The target is an adenine methyltransferase from Eubacteriales, or possibly one domain of it. The binding site is made mostly of loops and combines basic side chains with exposed backbone and nonpolar patches. The starting design was a helical minibinder of 83 residues.

Target sequence: MQIDIFSTENKYNVIYADPPWKFGSKEVQKYGGKRFRPLEKVYSTEKSADMEQWDVKRIADENCAIFMWSTDAHIKEAVKLMEAWGFKYVTIAFIWAKTTKNGKQISNLGAWTMKNCEICLFGTKGTMLKYKKSNSVKQLFYAERREHSRKPNCVREFINELFGDIPKIELFAREEIDGWDSWGDEVGIFDAQGAVE

Starting binder sequence: SLADRYEAYMEKFEDVVDSNQQQAALMIRFFIDEVGVRSIEEFERKVAEFLYYNNPSLTLEEIAFAVDWQAENGARERLREKQ

This is the structural model for those sequences.
């Protein structure tokens, strides 16, 4: 169900989030010059600091786990964001090793190493160990890259296996999934464009 | 969109591209030959903007490095050849 997280009275034991990471105007100035001028018009404000002010702990149960996607560039910001939301960083829950349709490791552009994975961080508030339903969910998984920025659907299934049927919400959701509440400006965007009803 | 065009362009090579230099070379060809940028300044701006939106794992420092490398290791020469 689509939820307004700023007004709901619902409490969740699981929060799953893929925040829209952005650089601040000071970083753009430091590394920028004229080649980044189009980006400067977009980034006149601090985006991650704005999200740190959101009262996400209001929708968190006293016992709550957060799964938060990060980019390589924003790991520090992701840890800081979940801490501002009232969670302690614990570990990396998932590492997505991206593959082609043929199962080969992808090879995206990097400045140092080539980019081929994404990381989902794990944090907790209160006591989540008593809710664990599986001892077999693995950290590293392989899944095909399908489209830019879209995360693989299987991670929701891994979380469901780990914790069972406790209240769950996806933040910055781009689609609705059975068994999950959802919040985000882009909810339903893929349903209109490619789904067969 | 430009991202969809780039994706389609690169999909033909994603099983064989195995180095940052190969990625850079294909990006140079896409922006100069397919998009038709005509100056090094336009190339640098469009590539920087493209990497920012479509490779979110890069820092701004890494984007600047990649753009500078491409400018000096293929893009300037290709633009002169097209003139």
């Amino acid at each position: 169900m689509q939820i307004d997280i700023f007004s709901t009275e619902n409490k969740y034991n699981v929060i799953y989030a893929d925040p829209p990471w952005k650089f601040g105007s000071k970083e753009v100035q430091k590394y920028g010059g004229k080649r980044f001028r189009p980006l400067e018009k977009v980034y006149s404000t601090e985006k991650s600091a704005d999200m740190e002010q959101w009262d996400v702990k209001r929708i968190a149960d006293e016992n709550c786990a957060i799964f938060m996607w990060s980019t390589d560039a924003h790991i520090k910001e992701a840890v800081k964001l979940m801490e501002a939301w009232g969670f302690k960083y614990v570990t990396i829950a998932f590492i997505w090793a991206k593959t082609t349709k043929n199962g080969k490791q992808i090879s995206n552009l990097g400045a140092w190493t080539m980019k081929n994975c994404e990381i989902c961080l794990f944090g907790t508030k209160g006591t989540m160990l008593k809710y664990k339903k599986s001892n077999s969910v693995k950290q590293l998984f392989y899944a095909e890259r399908r489209e830019h920025s879209r995360k693989p659907n299987c991670v929701r299934e891994f979380i469901n296996e780990l914790f069972g049927d406790i209240p769950k919400i996806e933040l910055f959701a781009r689609e609705e999934i059975d068994g999950w509440d959802s919040w985000g400006d882009e909810v339903g965007i893929f349903d209109a464009q490619g789904a067969v009803e | 969109s430009l991202a969809d065009r780039y994706e389609a362009y690169m999909e033909k090579f994603e099983d064989v591209v195995d180095s940052n230099q190969q990625q850079a070379a294909l990006m140079i060809r896409f922006f100069i030959d397919e998009v038709g940028v005509r100056s090094i300044e336009e190339f640098e701006r469009k590539v920087a903007e493209f990497l920012y939106y479509n490779n979110p794992s890069l820092t701004l420092e890494e984007i600047a490095f990649a753009v500078d490398w491409q400018a000096e290791n293929g893009a300037r020469e290709r633009l002169r050849e097209k003139q």

All structures were computed, and every effect comes from comparing predicted interfaces, not from measurement. Each trial made substitutions in the best binder so far, called the reference.

Trial 1 applied A48F+N54S+D68E to the starting design. In the binder's third helix, Ala48 rested on target Phe36 and Asn54 had no steady contact, while Asp68 in the fourth formed a salt bridge with target Arg35. Predicted binding was essentially unchanged, and the reference stayed. Phe48 spread across target Tyr31, Gly32, Arg35 and Phe36, Glu68 kept the salt bridge, and Ser54 remained free. Binder Ile63 lost its packing on target Phe36, so the ring may have traded one contact for another.

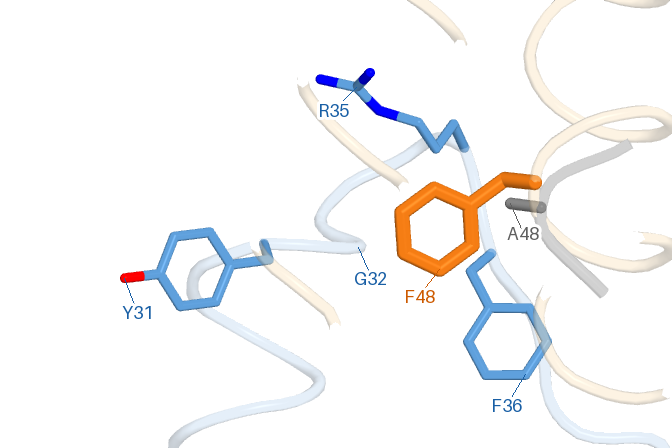
A48F beside target Tyr31, Gly32, Arg35 and Phe36, with the old side chain in gray, the new one in orange and target residues in blue. The close-ups each come from a single predicted structure, whose polar contacts are dashed; some don't hold up in repeat predictions, and the text doesn't count them.

Trial 2 made the single substitution A66L in the fourth helix, where the alanine only grazed target Leu109. This was predicted to strengthen binding, and the variant became the reference. Leu66 packed against target Leu109, Gly110 and Ala111. The longer hydrophobic side chain probably filled space that a methyl group had left open over this nonpolar stretch.

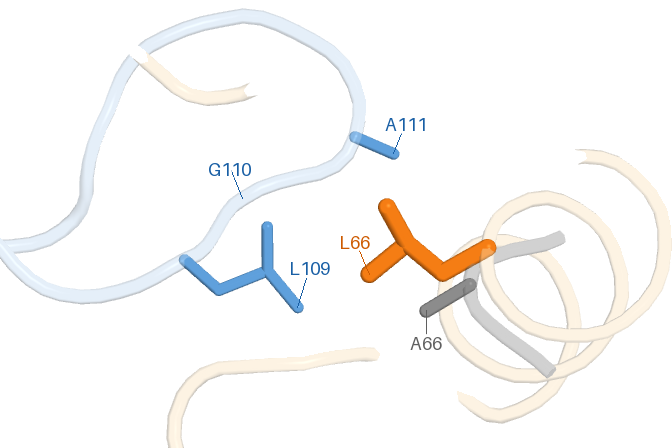
A66L with target Leu109, Gly110 and Ala111.

Trial 3 combined N20F+R45E+S57M. Binder Asn20, in the second helix, packed on target Leu109 and Gly110 and hydrogen-bonded to the backbone of Gly110 and Trp112. Arg45 in the third helix brushed target Arg35, and loop residue Ser57 lay against target Asp72 and Lys115. Computed binding went down, so the set was dropped. Glu45 gained a salt bridge to target Arg37 and Met57 extended to target Thr71 and Glu118, but Phe20 retained only Leu109. A phenyl ring cannot replace an amide's hydrogen bonds, which may have outweighed the gains.

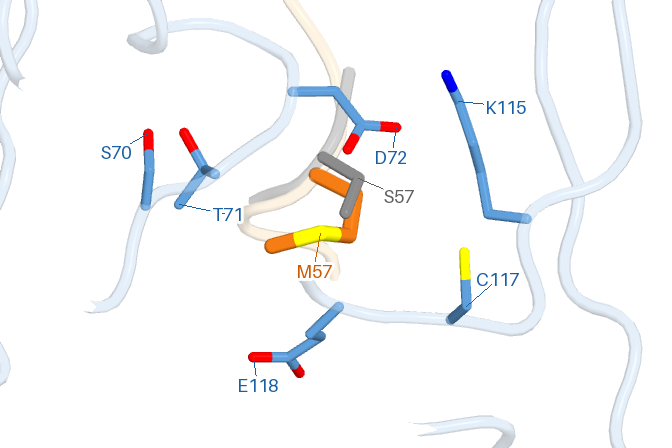
S57M among target Thr71, Asp72, Lys115 and Glu118.

Trial 4 introduced R45F+E61N+Q70M. Binder Arg45 and Gln70 had only glancing contacts, with target Arg35 and Leu109 respectively, and Glu61 in the fourth helix packed on target Tyr31. The model found binding about as likely as before, and the reference was kept. Phe45 and Met70 stayed marginal, while Asn61 drew back from Tyr31. Added hydrophobicity apparently offered little where the side chains could hardly reach the target.

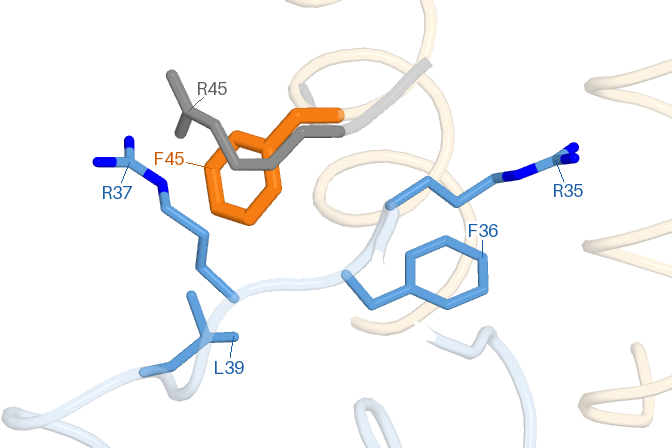
R45F near target Arg35, Phe36, Arg37 and Leu39.

Trial 5 tested Q23M alone. This second-helix glutamine hydrogen-bonded to the backbone of target Ser107 and Leu109 and packed on Asn108, Leu109 and Met114. Predicted binding held level, and the substitution was not adopted. Met23 gave up the hydrogen bonds but still lay on Asn108 and Leu109, suggesting that nonpolar packing sufficed here.

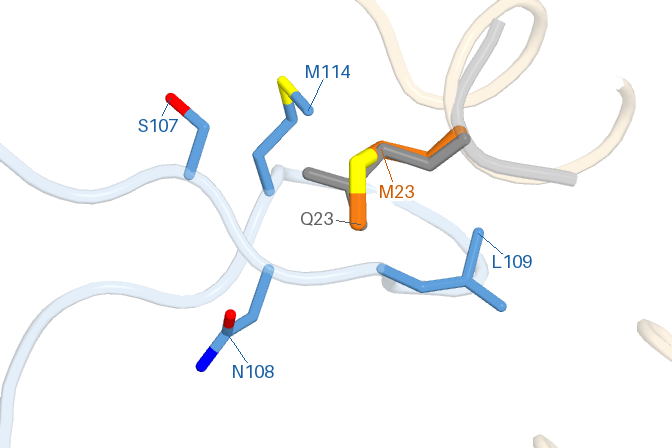
Q23M with target Ser107, Asn108, Leu109 and Met114.

Trial 6 made P56G in the loop between the third and fourth helices. The proline packed on target Thr71 and hydrogen-bonded to it through the binder's backbone. Expected affinity hardly moved, leaving the reference in place. Gly56 preserved the hydrogen bond without the packing, so the ring itself seemed to contribute little.

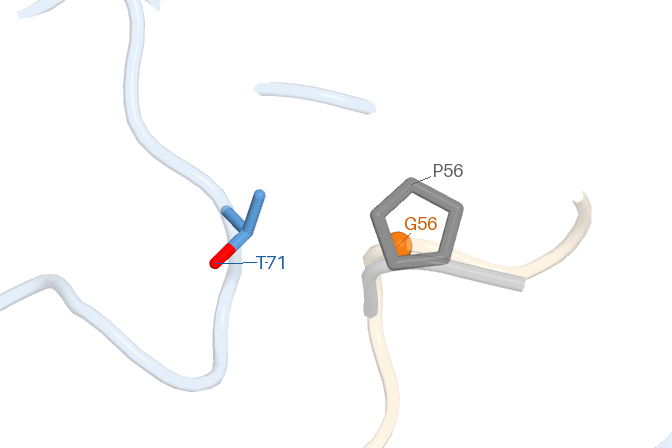
P56G next to target Thr71.

Trial 7 brought together A48D+L58F+A64D. Binder Ala48 packed on target Arg35 and Phe36, loop residue Leu58 lay on target Lys115, and Ala64 in the fourth helix skimmed target Tyr31, Arg35 and Phe36. Predicted binding was stronger, and all three were carried forward. The binder shifted on the target, with Asp48 forming salt bridges to target Arg37 and Lys41, and Asp64 pairing with Arg37 and packing on Lys34. Phe58 stayed on Lys115. Acidic groups facing this basic segment offer a plausible explanation, although no substitution was isolated.

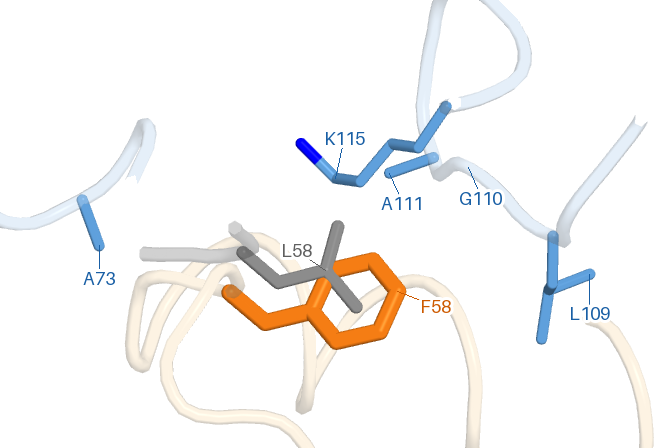
L58F with target Ala73, Leu109, Gly110, Ala111 and Lys115.

Trial 8 tried N20L+D48E+S57D. Binder Asn20 packed on target Leu109, Gly110 and Met114 and bonded to the Gly110 backbone. Asp48 paired with target Arg37 and Lys41, and Ser57 sat loosely near target Asp72 and Lys115. The combination was predicted to weaken binding and was discarded. Leu20 kept only Leu109, and Asp57 brought negative charge close to target Asp72 and Glu118. The longer Glu48 switched its salt bridge to target Arg35, while binder Asp64 lost Arg37. Any of these changes could have contributed.

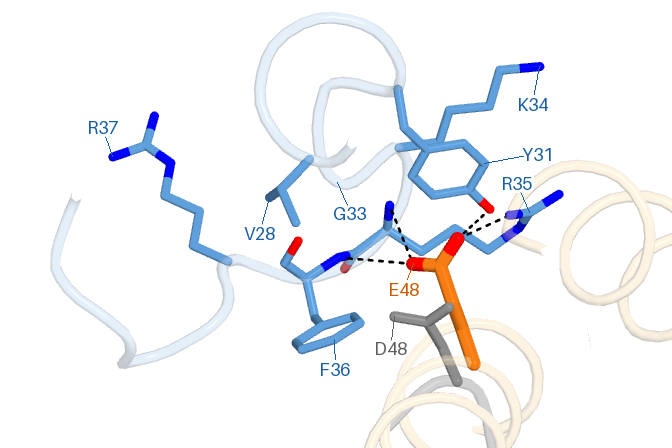
D48E beside target Tyr31, Arg35, Phe36 and Arg37.

Trial 9 applied Q21E+Q23M+N55D. Binder Gln21 in the second helix and Asn55 in the loop had no steady partners, whereas Gln23 bonded to the target Ser107 backbone and packed on Asn108 and Leu109. By the model, this variant was more likely to bind, and it became the reference. Met23 kept the packing, and neither new acid made a steady contact. Elsewhere, binder Asp64 gained a hydrogen bond to the target Lys34 backbone. Since Q23M alone had been neutral in an earlier reference, long-range attraction to the basic site may have helped, but the contacts did not settle the cause.

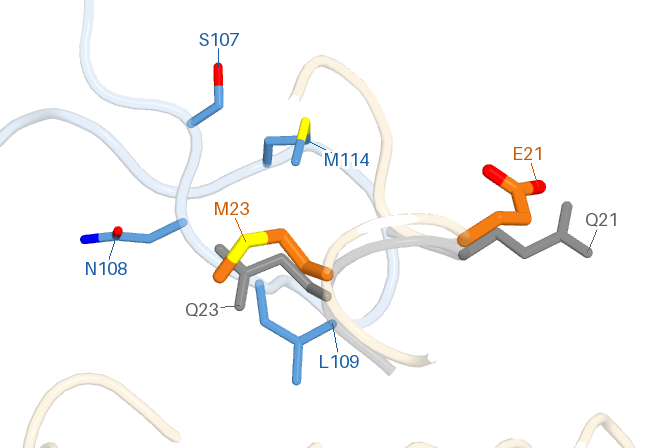
Q23M and Q21E, shown with target Ser107, Asn108, Leu109 and Met114.

Trial 10 made A3L in the first helix, where the alanine had no steady contact with the target. Computed binding stayed about the same, and alanine was retained. Leu3 found no partner either, presumably because it lay too far from the interface.

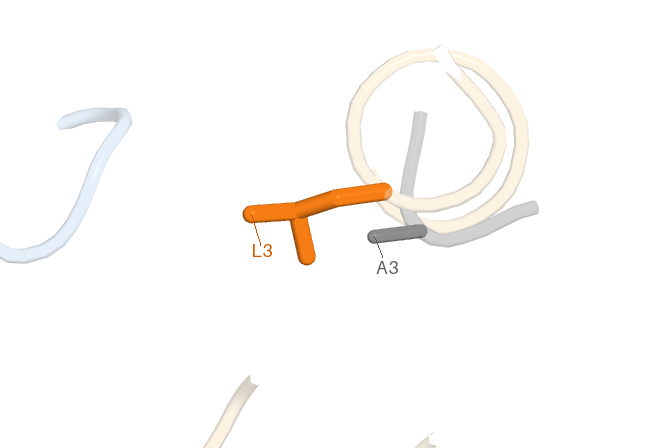
A3L, with no target residue near enough to be drawn.

Trial 11 combined D18L+F58L+F65E. Binder loop residue Asp18 lightly touched target Ser107 and Met114, Phe58 packed on target Lys115, and Phe65 in the fourth helix covered target Ala111. Predicted binding was much weaker, and the reference stood. Leu18 made little contact, Leu58 still reached Lys115, and Glu65 only grazed Ala111 and Trp112. Leucine had served at position 58 in earlier references, so putting a charge in place of the ring over nonpolar Ala111 is a reasonable, though unproven, suspect.

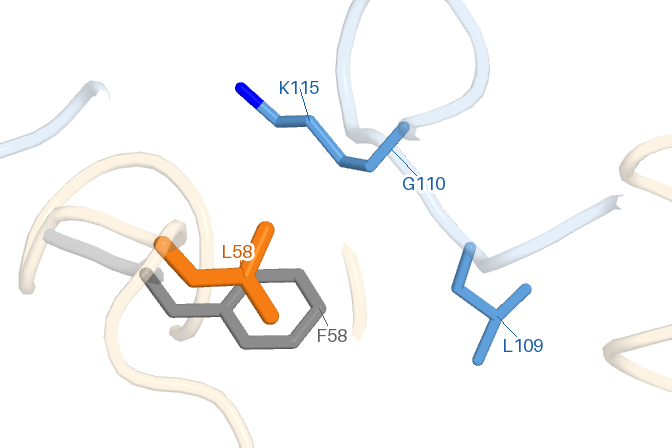
F58L with target Leu109, Gly110 and Lys115.

Trial 12 introduced A24T+M27L+P56W. In the binder's second helix, Ala24 brushed target Leu109 and Met27 packed on it, while Pro56 contacted target Lys22 and Thr71. These substitutions were expected to reduce affinity and were not kept. Thr24 and Leu27 hardly reached Leu109, Trp56 scarcely touched Lys22 and Thr71, and binder Asn20 lost its bond to the target Trp112 backbone. Because glycine had been tolerated at position 56, tryptophan's bulk or leucine's shorter reach seems a likelier cause than the loss of proline.

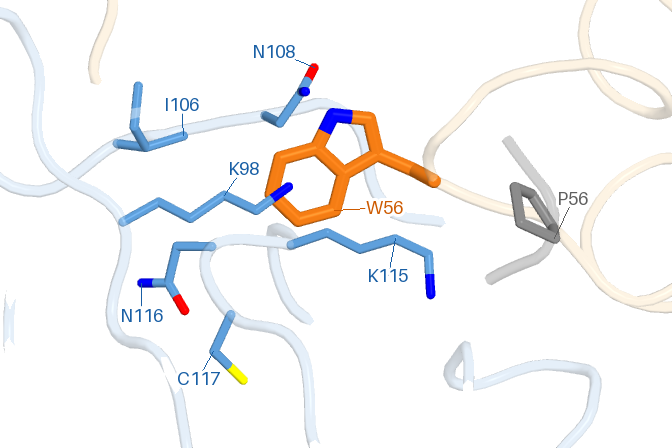
P56W, with the old binder laid onto the new pose, near target Lys98, Ile106, Asn108 and Lys115.

Trial 13 tested V17I+Y53H+D55E. In the binder's loops, Val17 skimmed target Ser107 and Asp55 had no steady partner. Tyr53, in the third helix, packed on target Lys41 and hydrogen-bonded to its backbone. The variant was less likely to bind, according to the model, and was set aside. Ile17 gained a backbone hydrogen bond to target Lys104 and Glu55 brushed target Asn108, but His53 made no steady contact. The smaller ring probably could not span the gap to Lys41, although binder Asn20 also lost contacts.

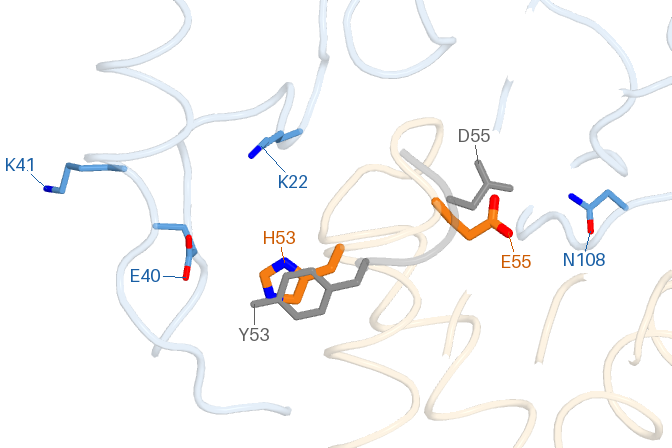
Y53H and D55E with target Lys22, Glu40, Lys41 and Asn108.

Trial 14 applied D15Y+L51F+F58E. Binder loop residue Asp15 packed on and hydrogen-bonded to target Thr100 and Asn102, Leu51 in the third helix had no steady contact, and Phe58 lay on target Lys115. Computed binding fell sharply, and the reference was unchanged. The model could not place the variant reliably, so there were no new contacts to interpret. Losing a compact hydrogen-bonding group at position 15 or a hydrophobic one at position 58 may have been responsible.

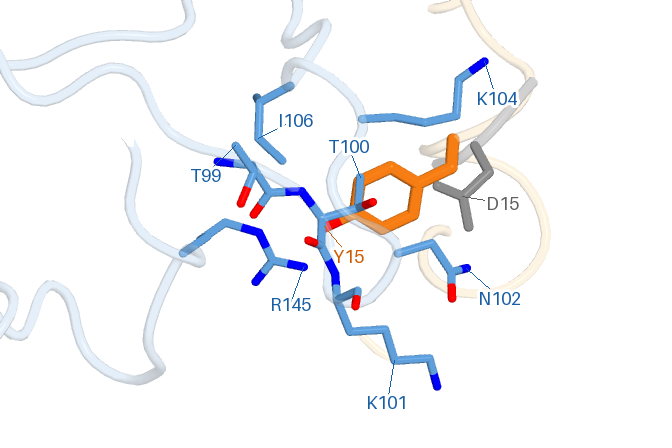
D15Y, laid onto the earlier design's pose, near target Thr100, Lys101, Asn102 and Lys104.

Trial 15 made L60F+D64E+L66F, all in the fourth helix. Binder Leu60 packed on target Arg37, and Leu66 on target Leu109, Gly110 and Ala111. Asp64 formed salt bridges with target Arg35 and Arg37 and bonded to the Lys34 backbone. The set was predicted to weaken binding greatly and was rejected. Phe66 kept the leucine's partners, but Phe60 and Glu64 left the basic residues and only brushed the area around target Tyr31. The larger side chains probably disrupted the fit, even though position 64 kept its charge.

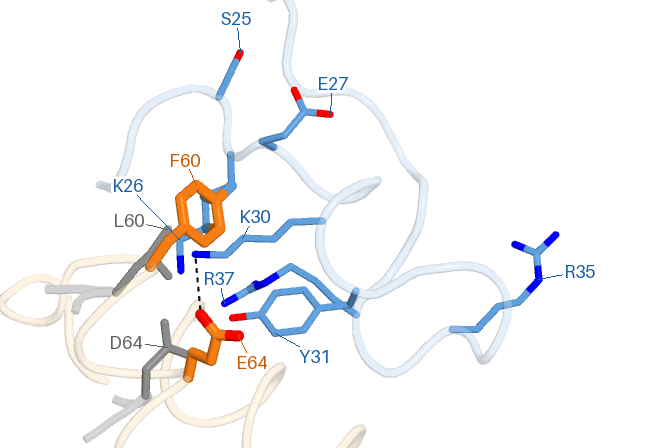
D64E and L60F with target Glu27, Tyr31, Arg35 and Arg37.

The best design overall came from trial 9 and carried Q21E+Q23M+A48D+N55D+L58F+A64D+A66L. Its interface was modelled with confidence, and its predicted binding was far stronger than that of the starting design.

Final binder sequence: SLADRYEAYMEKFEDVVDSNEQMAALMIRFFIDEVGVRSIEEFERKVDEFLYYNDPSFTLEEIDFLVDWQAENGARERLREKQ

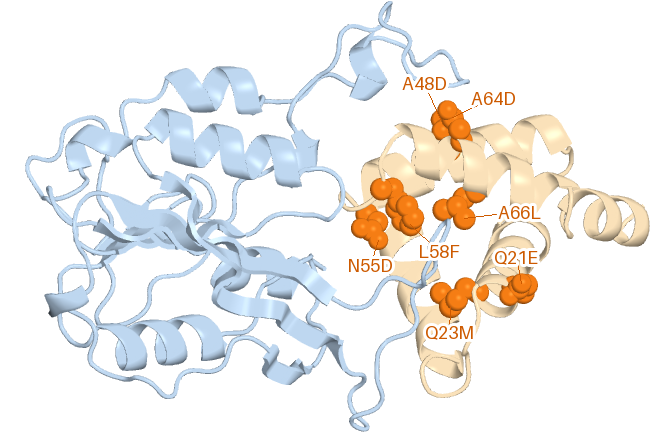
The final complex, with the target in pale blue, the binder in pale orange and side chains that differ from the start as orange spheres.

Against this target, the predictions favor hydrophobic cover over Leu109, Gly110 and Ala111, supplied by binder Met23, Met27, Phe65 and Leu66, with Asn20 bonding to the exposed backbone. Leu66 was the only gain traced to a single substitution. They also favor short acidic side chains at binder positions 48, 64 and 68, facing target Lys34, Arg35 and Arg37. Around these patches, binder Asp15 bonded to target Thr100 and Asn102, Tyr53 held target Lys41, and Phe58 and Glu62 met target Lys115.

The cautions are less certain, since they come from combined substitutions. The predictions argue against hydrophobic replacements for binder Asn20, bulky rings at positions 15, 56 and 60, and a smaller ring at 53. They also disfavor lengthening Asp48 or Asp64 and placing acids at 57, 58 or 65. Negative charge appeared to suit the target's basic segment, but not its nonpolar patch or the neighborhood of its Asp72 and Glu118.